The target is an AsnC family protein from unclassified Candidatus Bathyarchaeota.

Target sequence: MSERPVKAYILAIVRRGTEHDVAQRIRKFEDVTEVLITYGMWDIAARIETESLGKLDKIITDIRRITEIEQTNTLIGA

Starting nanobody binder, numbered sequentially along the chain: EVQLQASGGGFVQPGGSLRLSCAASGYIGSFPLVGWFRQAPGKEREFVSAIPTIGDATTYYADSVKGRFTISRDNSKNTVYLQMNSLRAEDTATYYCAPAVGIGGEIYYYSLEYWGQGTQVTVSS

This is the structural model for those sequences.
Amino acid sequence: MSERPVKAYILAIVRRGTEHDVAQRIRKFEDVTEVLITYGMWDIAARIETESLGKLDKIITDIRRITEIEQTNTLIGA
Amino acid sequence: EVQLQASGGGFVQPGGSLRLSCAASGYIGSFPLVGWFRQAPGKEREFVSAIPTIGDATTYYADSVKGRFTISRDNSKNTVYLQMNSLRAEDTATYYCAPAVGIGGEIYYYSLEYWGQGTQVTVSS
């Protein structure tokens, strides 16, 4: 019996000018392994590696409460 | 909005073949990849195969299906196919197609909102 950690990315669009602040706040969440400020459609990409889909849901929900985040999308590793 | 719909499932004996289709309601190139996934009763959904929607690129297969399944696309028909050969009882599942992306050599899929109804494949004597 083996368990694989859940891998995911949360992609975010944030209020202009808040990219570094939001990125730093996201870096403080448990199981966030990397946060990048990106160019193009999304402003921030954050990598999450966690124990379960349930824990992933909680982390995503908590990140979405950051006021400056305008839109997110989640990619889940197959 | 582009929707993906899987079809072509059925009943087949072990060793048999089936060809599944994933038809897009709009331009299929709106997604970087299209992936096939399956879920058997009592099991979690698992990755089967993926193909880029445009350009020349590497196709992807789960180890359990390599050499038996072949993914392909026909952009003139806005459709992705999964040719399943040498079917086994453990291939019995509902098969879904869904948009996907590749990051660092790994396949990632968008949340379940893009997943349509699946098509049932049953392999039994």

Every structure and effect described here is computed, with each outcome resting on a model's assessment of the predicted interface rather than on a measurement.

## Step 1: Positions 103, 108 and 110

Changing the binder's isoleucine 103 to glutamate, tyrosine 108 to tryptophan and tyrosine 110 to histidine makes it bind worse in the prediction. All three sit in CDR3, the third binding loop. Originally, Ile103 rests against target Tyr9, Tyr108 lies across target Lys7 to Tyr9 and Leu75 to Gly77, and Tyr110 meets target Asn73 and Leu75. The variant cannot be placed reliably, and no single substitution can be blamed. The starting design remains the parent sequence, the best so far on which each step builds.

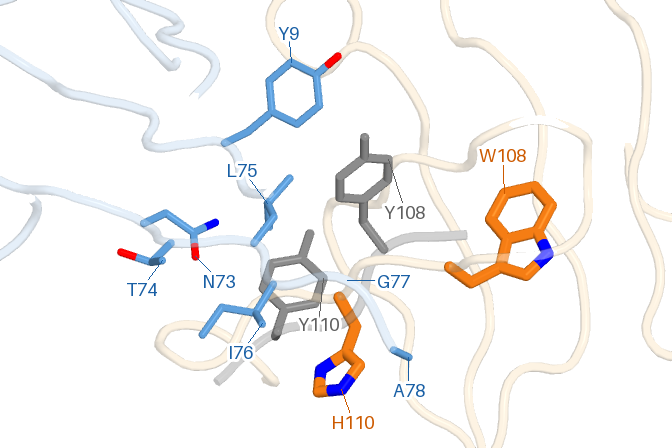
Tyrosine 108 to tryptophan and tyrosine 110 to histidine near target Tyr9 and Asn73 to Ala78, with old side chains gray, new ones orange and target residues blue. The close-ups each come from a single predicted structure, whose polar contacts are dashed; the discussion ignores those that don't recur across predictions.

## Step 2: Position 106

Consider glutamate 106 to glutamine in CDR3. Relative to the parent sequence, predicted affinity is lowered. Binder Glu106 forms a salt bridge with target Lys7, while the variant has no dependable binding arrangement. Glutamine is similar in size but neutral, which suggests that the negative charge matters. Glutamate stays.

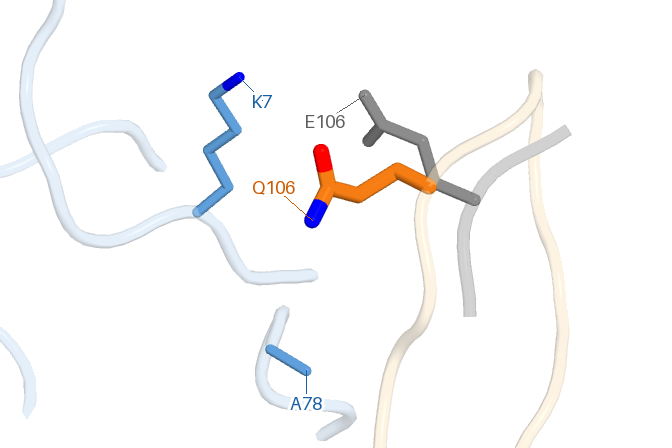
Glutamate 106 to glutamine, with target Lys7 and Ala78.

## Step 3: Positions 108 and 111

Tyrosine 108 to phenylalanine, together with serine 111 to arginine, is a predicted improvement. Binder Phe108 covers the same two target strands as tyrosine, so the hydroxyl appears dispensable. Where binder Ser111 only grazed target Thr74, Arg111 makes a backbone-to-backbone hydrogen bond with it, leans on target Ile76 and forms a salt bridge with Asp57 in a target helix. Binder Glu106 also gains a salt bridge to target Arg47.

The new charge pairs are a plausible explanation, though the two substitutions cannot be credited separately. Both enter the parent sequence.

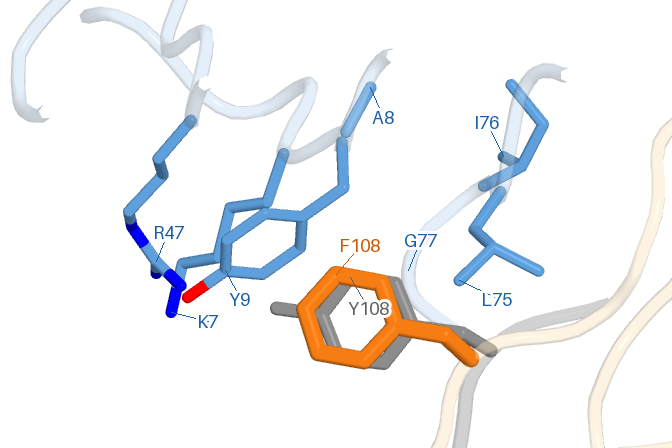
Tyrosine 108 to phenylalanine, with target Lys7 to Tyr9, Arg47 and Leu75 to Gly77.

## Step 4: Position 110

Tyrosine 110 to tryptophan probably leaves the binder holding the target about as tightly, according to the model. The larger ring keeps target Leu75 but loses Asn73, and binder Arg111 loses its backbone hydrogen bond to target Thr74. The extra bulk seems tolerated without being useful here, and the parent sequence keeps tyrosine.

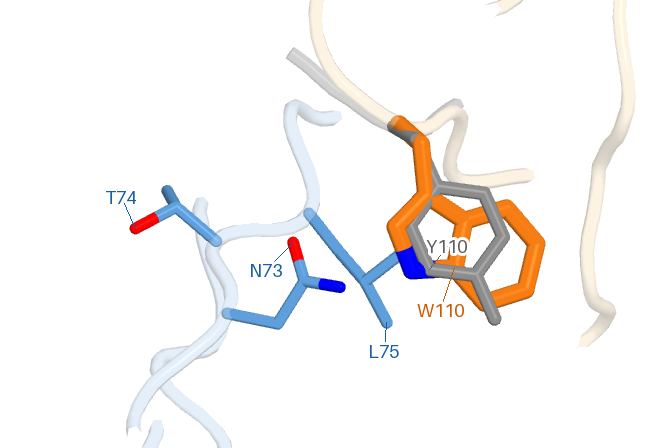
Tyrosine 110 to tryptophan, with target Asn73, Thr74 and Leu75.

## Step 5: Position 106

Changing glutamate 106 to arginine makes the binder far worse in predicted binding. The glutamate pairs with target Lys7 and Arg47, and the variant has no trustworthy placement. Reversing the charge would replace attraction with repulsion from these basic residues. The substitution is dropped.

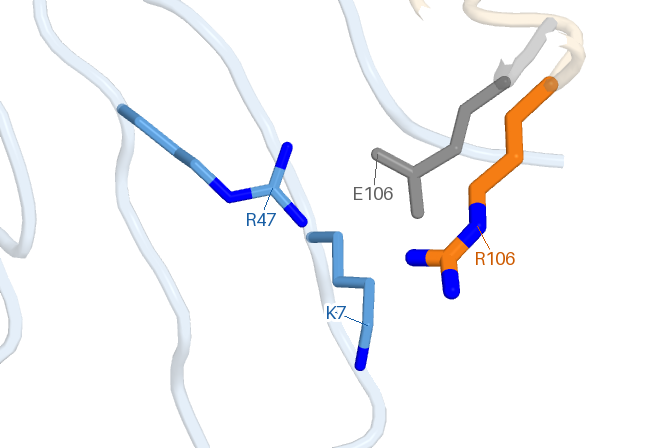
Glutamate 106 to arginine, with target Lys7 and Arg47.

## Step 6: Positions 108 and 109

With phenylalanine 108 to histidine and tyrosine 109 to phenylalanine, modelled affinity falls sharply. In the parent sequence, Phe108 spans the two target strands, while Tyr109 touches target Ile76 and Ala78 and hydrogen bonds backbone to backbone with Ile76. The model cannot settle on a complex for the variant. Histidine may be too polar for its largely nonpolar surroundings, but either substitution could be responsible. Neither is kept.

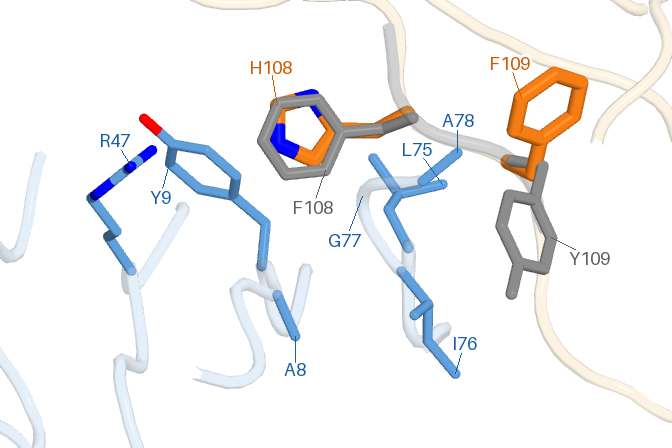
Phenylalanine 108 to histidine and tyrosine 109 to phenylalanine, with target Ala8, Tyr9, Arg47 and Leu75 to Ala78.

## Step 7: Position 106

Glutamate 106 to proline is a large predicted regression. Proline cannot form the salt bridges to target Lys7 and Arg47, and no reliable complex emerges. Its ring may also distort the loop, but the feature shared by glutamine, arginine and proline is the missing negative charge. Glutamate stays.

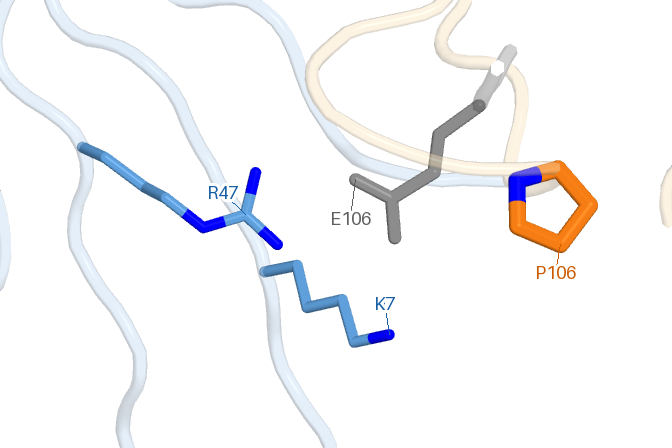
Glutamate 106 to proline, laid onto the parent sequence's pose, with target Lys7 and Arg47.

## Step 8: Positions 103, 110 and 113

Isoleucine 103 to valine, tyrosine 110 to tryptophan and glutamate 113 to alanine together are expected to tighten binding. Binder Val103 still meets target Tyr9, and Trp110 touches target Asn73 and Leu75 as tyrosine did. Binder position 113, also in CDR3, has no lasting target contact before or after.

These contacts do not explain the gain. Tryptophan alone made little difference in step 4, so the other substitutions, or the combination, probably matter. All three join the parent sequence.

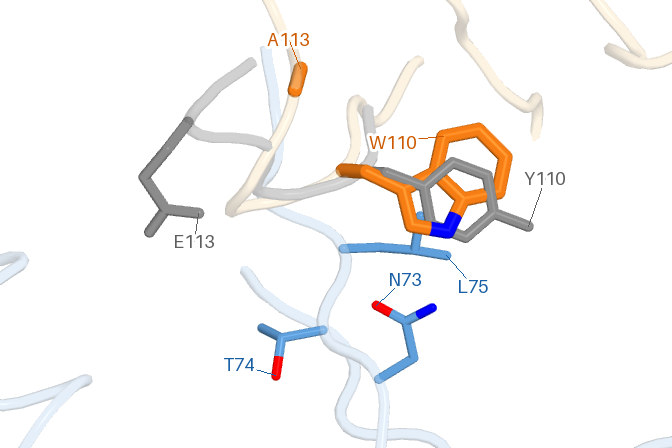
Tyrosine 110 to tryptophan and glutamate 113 to alanine, with target Asn73, Thr74 and Leu75.

## Step 9: Position 107

Changing isoleucine 107 to alanine makes the binder much weaker in the prediction. Binder Ile107 sits against Ala78, the last residue of the target chain, and their backbones share a hydrogen bond. The variant's position is uncertain. Alanine has the same backbone groups, so the loss suggests that the larger, branched side chain supplies needed packing or steadies the loop. Isoleucine is retained.

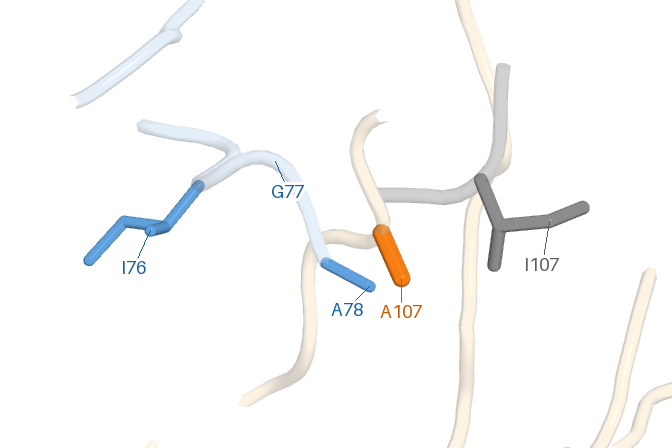
Isoleucine 107 to alanine, laid onto the parent sequence's pose, with target Ile76, Gly77 and Ala78.

## Step 10: Positions 103 and 108

Consider valine 103 to phenylalanine with phenylalanine 108 to valine. Predicted affinity is greatly lowered. In the parent sequence both residues touch target Tyr9, and Phe108 extends over Leu75 to Gly77. The swap yields no convincing complex. Valine may be too small to bridge the strands, or a ring at 103 may crowd the site. Both substitutions are discarded.

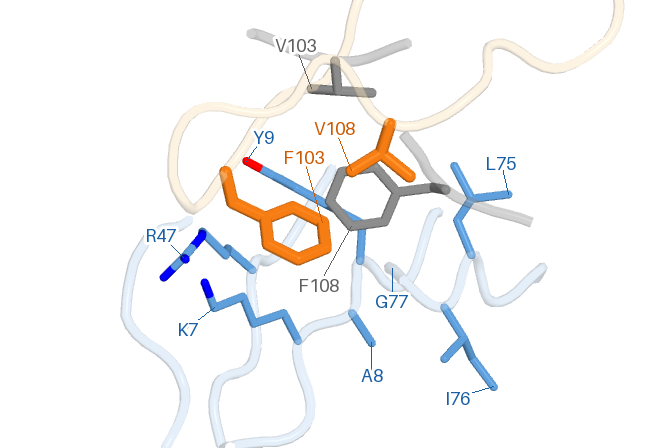
Valine 103 to phenylalanine and phenylalanine 108 to valine, with target Lys7 to Tyr9, Arg47 and Leu75 to Gly77.

## Step 11: Positions 107 and 109

Isoleucine 107 to methionine with tyrosine 109 to glycine is a steep regression in computed binding. The original residues hold the target's chain end through backbone hydrogen bonds and side-chain contacts at Ala78 and Ile76. The variant cannot be positioned with confidence. Glycine removes a ring and methionine removes branching, so either could loosen this stretch of CDR3. The parent sequence is unchanged.

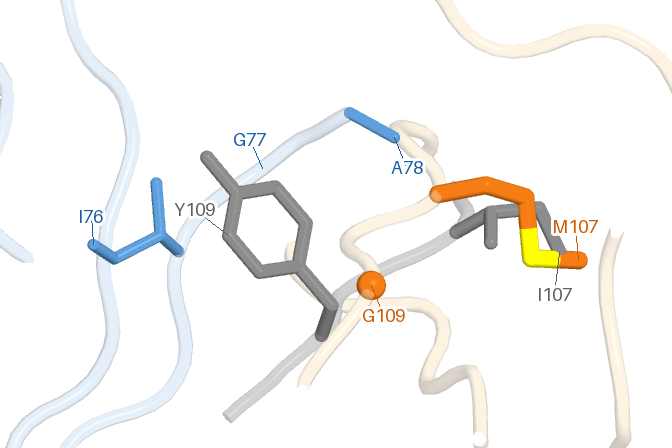
Isoleucine 107 to methionine and tyrosine 109 to glycine, laid onto the parent sequence's pose, with target Ile76 to Ala78.

## Step 12: Position 33

Leucine 33 to alanine probably leaves predicted binding about where it was. This position lies in the binder's first binding loop, CDR1, and neither side chain touches the target consistently, which fits the lack of effect. The parent sequence keeps leucine.

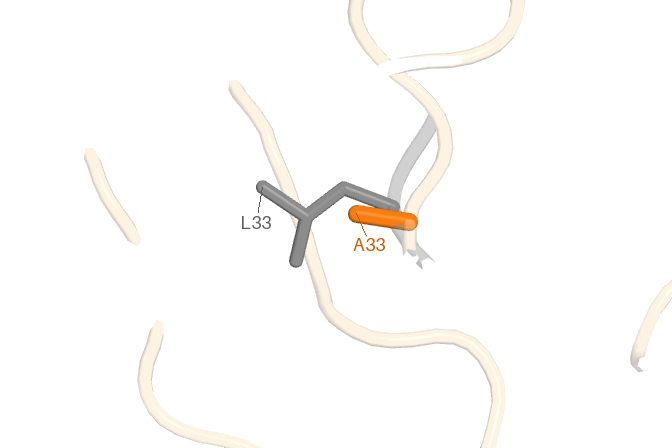
Leucine 33 to alanine, with no target residue close enough to be drawn.

## Step 13: Position 109

Changing tyrosine 109 to phenylalanine, this time alone, makes the binder far worse in the prediction. Binder Phe109 keeps the backbone hydrogen bond to target Ile76 and the contact with target Ala78, but no longer packs against Ile76.

Only a hydroxyl is removed, and it has no identified hydrogen bond to the target, so the contacts only partly explain so large a loss. It may help orient the ring. This substitution could also account for step 6 without any harm from histidine. Tyrosine stays.

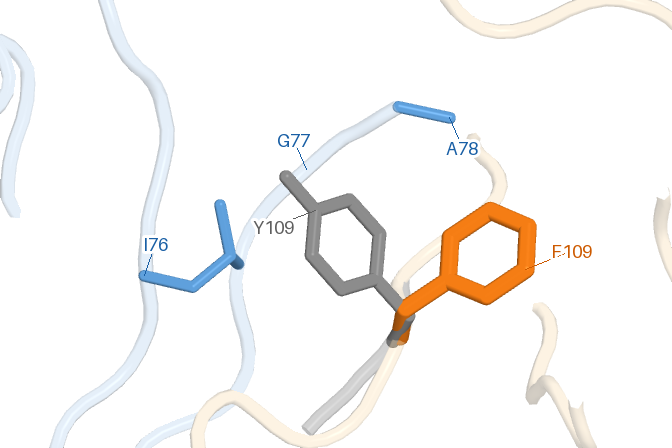
Tyrosine 109 to phenylalanine, with target Ile76, Gly77 and Ala78.

## Step 14: Positions 108 and 109

Phenylalanine 108 to glycine with tyrosine 109 to asparagine lowers modelled affinity greatly. The original rings cover target Lys7 to Tyr9 and Leu75 to Ala78, and without them no credible complex forms. Losing so much nonpolar surface is a likely cause, although the two effects cannot be separated. Neither substitution is carried forward.

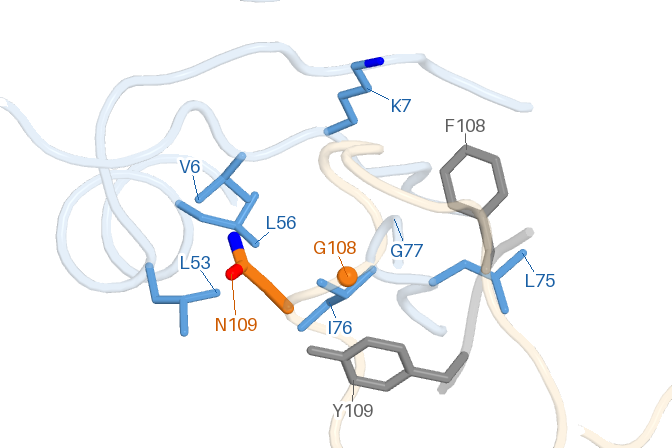
Phenylalanine 108 to glycine and tyrosine 109 to asparagine, laid onto the parent sequence's pose, with target residues including Lys7 and Leu75 to Gly77.

## Step 15: Position 102

Glycine 102 to valine is a predicted improvement on the parent sequence. Neither residue makes a persistent target contact, so direct packing does not explain it. The position lies in CDR3 between binder Val101 and Val103, which touch target Leu75 and Tyr9. Valine allows fewer backbone conformations than glycine and may steady these neighbors. It enters the parent sequence.

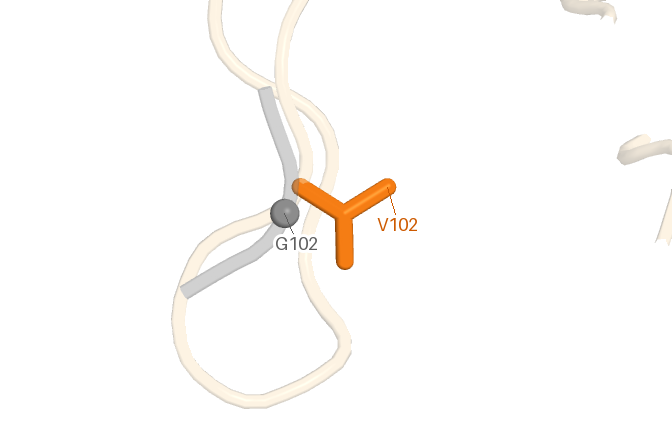
Glycine 102 to valine, with no target residue close enough to be drawn.

## Step 16: Positions 107 and 109

Isoleucine 107 to phenylalanine with tyrosine 109 to isoleucine is expected to leave binding far weaker. Both backbone hydrogen bonds survive, but the new side chains lose the packing against target Ala78 and Ile76. In the binder's framework, Phe37 replaces Phe47 against target Ala78, and binder Arg111 loses a contact with target Ile60. Backbone pairing alone appears insufficient when the side chains fit poorly. Both substitutions are dropped.

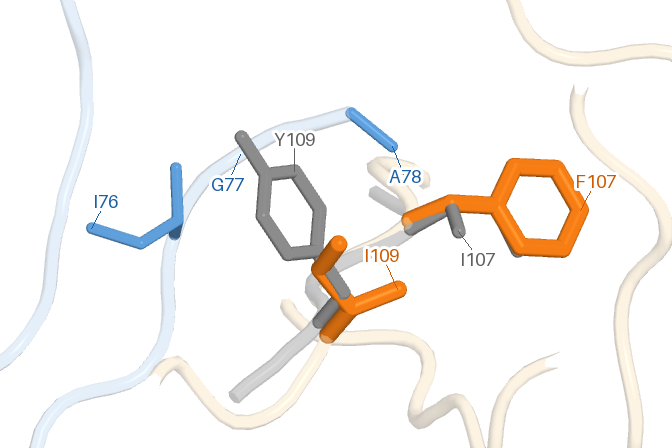
Isoleucine 107 to phenylalanine and tyrosine 109 to isoleucine, with target Ile76 to Ala78.

## Step 17: Position 33

Changing leucine 33 to alanine, now with Val102 present, makes the binder better in the prediction. Position 33 still has no steady target contact, but binder Trp110 gains contacts with target Leu11 and Asn73, while Arg111 loses its contact with target Ile60.

The parent sequence differs from that of step 12 only at position 102, so the smaller side chain may let the valine-containing loop settle differently. Alanine is carried forward.

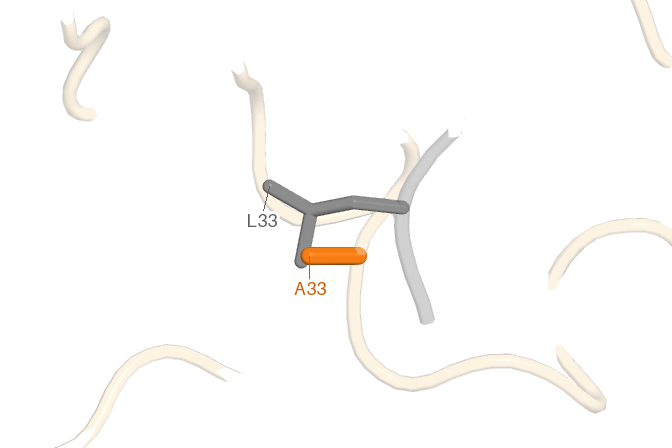
Leucine 33 to alanine, with no target residue close enough to be drawn.

## Step 18: Positions 57, 110 and 111

Consider the binder's alanine 57 to proline, tryptophan 110 to tyrosine and arginine 111 to serine. Predicted affinity is lowered. Binder position 57, in CDR2, makes no stable target contact either way. Tyr110 keeps target Leu75 but gives up Leu11, Asn73 and Thr74. Ser111 retains the contacts with target Thr74 and Ile76 and adds a hydrogen bond to the Thr74 backbone, but loses the salt bridge to target Asp57.

The lost packing and charge pair plausibly outweigh the new bond, though proline could contribute too. None is kept.

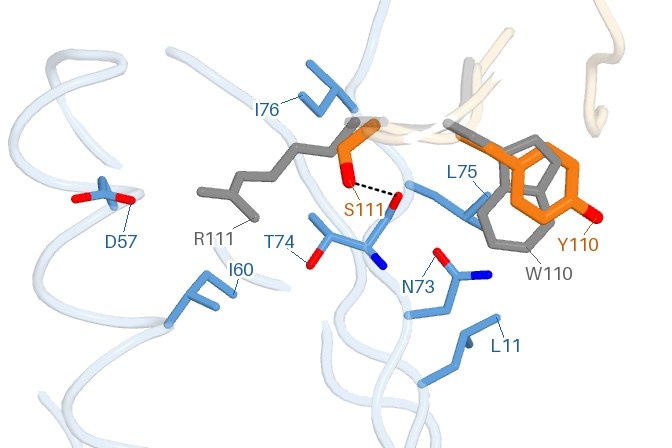
Tryptophan 110 to tyrosine and arginine 111 to serine, with target Leu11, Asp57, Ile60 and Asn73 to Ile76.

## Step 19: Position 111

Arginine 111 to lysine brings essentially no change in predicted binding. Binder Lys111 preserves the salt bridge to target Asp57, the backbone hydrogen bond to target Thr74 and the packing against Thr74 and Ile76. Either long, positively charged side chain seems to serve. The parent sequence keeps arginine.

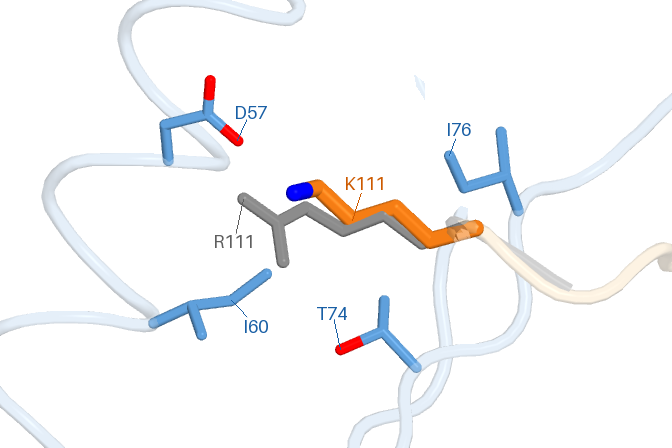
Arginine 111 to lysine, with target Asp57, Ile60, Thr74 and Ile76.

## What the target wants from a binder

The best design overall comes from step 17: EVQLQASGGGFVQPGGSLRLSCAASGYIGSFPAVGWFRQAPGKEREFVSAIPTIGDATTYYADSVKGRFTISRDNSKNTVYLQMNSLRAEDTATYYCAPAVVVGGEIFYWRLAYWGQGTQVTVSS

It differs from the start at Ala33, Val102, Val103, Phe108, Trp110, Arg111 and Ala113. Its predicted binding is far better, and its interface is modelled with confidence.

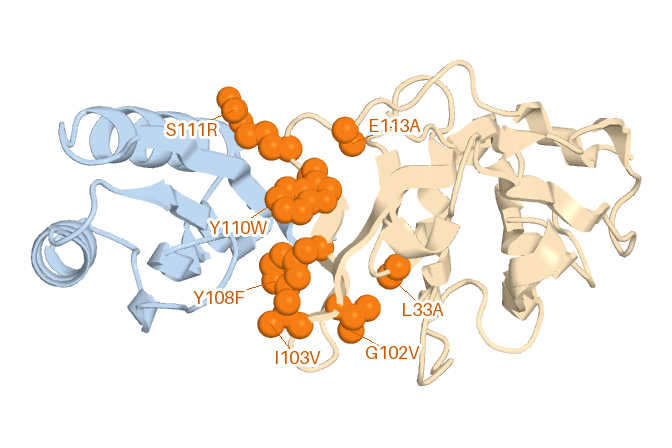
The final complex, with the target pale blue, the binder pale orange and side chains that differ from the start as orange spheres.

The predictions favor a CDR3 that pairs through its backbone with target Thr74, Ile76 and Ala78 and has a complementary charge at each end of that stretch. Binder position 106 wants glutamate, facing target Lys7 and Arg47. Position 111 suits arginine or lysine, facing target Asp57.

Between them, the predictions favor isoleucine at 107 against target Ala78, phenylalanine at 108 across the two strands, and tyrosine at 109 against target Ile76 and Ala78. Tryptophan at 110 covers target Leu11 and Asn73 to Leu75, though it brings no gain when tried alone. Binder Val101, Val103 and framework Phe47 complete the nonpolar contacts. Away from direct contact, valine at 102 is favored, as is alanine at 33 once that valine is present.

The clearest things to avoid are removing the negative charge at 106, shrinking 107 to alanine and replacing Tyr109, even with phenylalanine. Tryptophan, histidine, valine and glycine at 108 appear only in poorer designs, but always alongside other substitutions, so the case against them is less certain.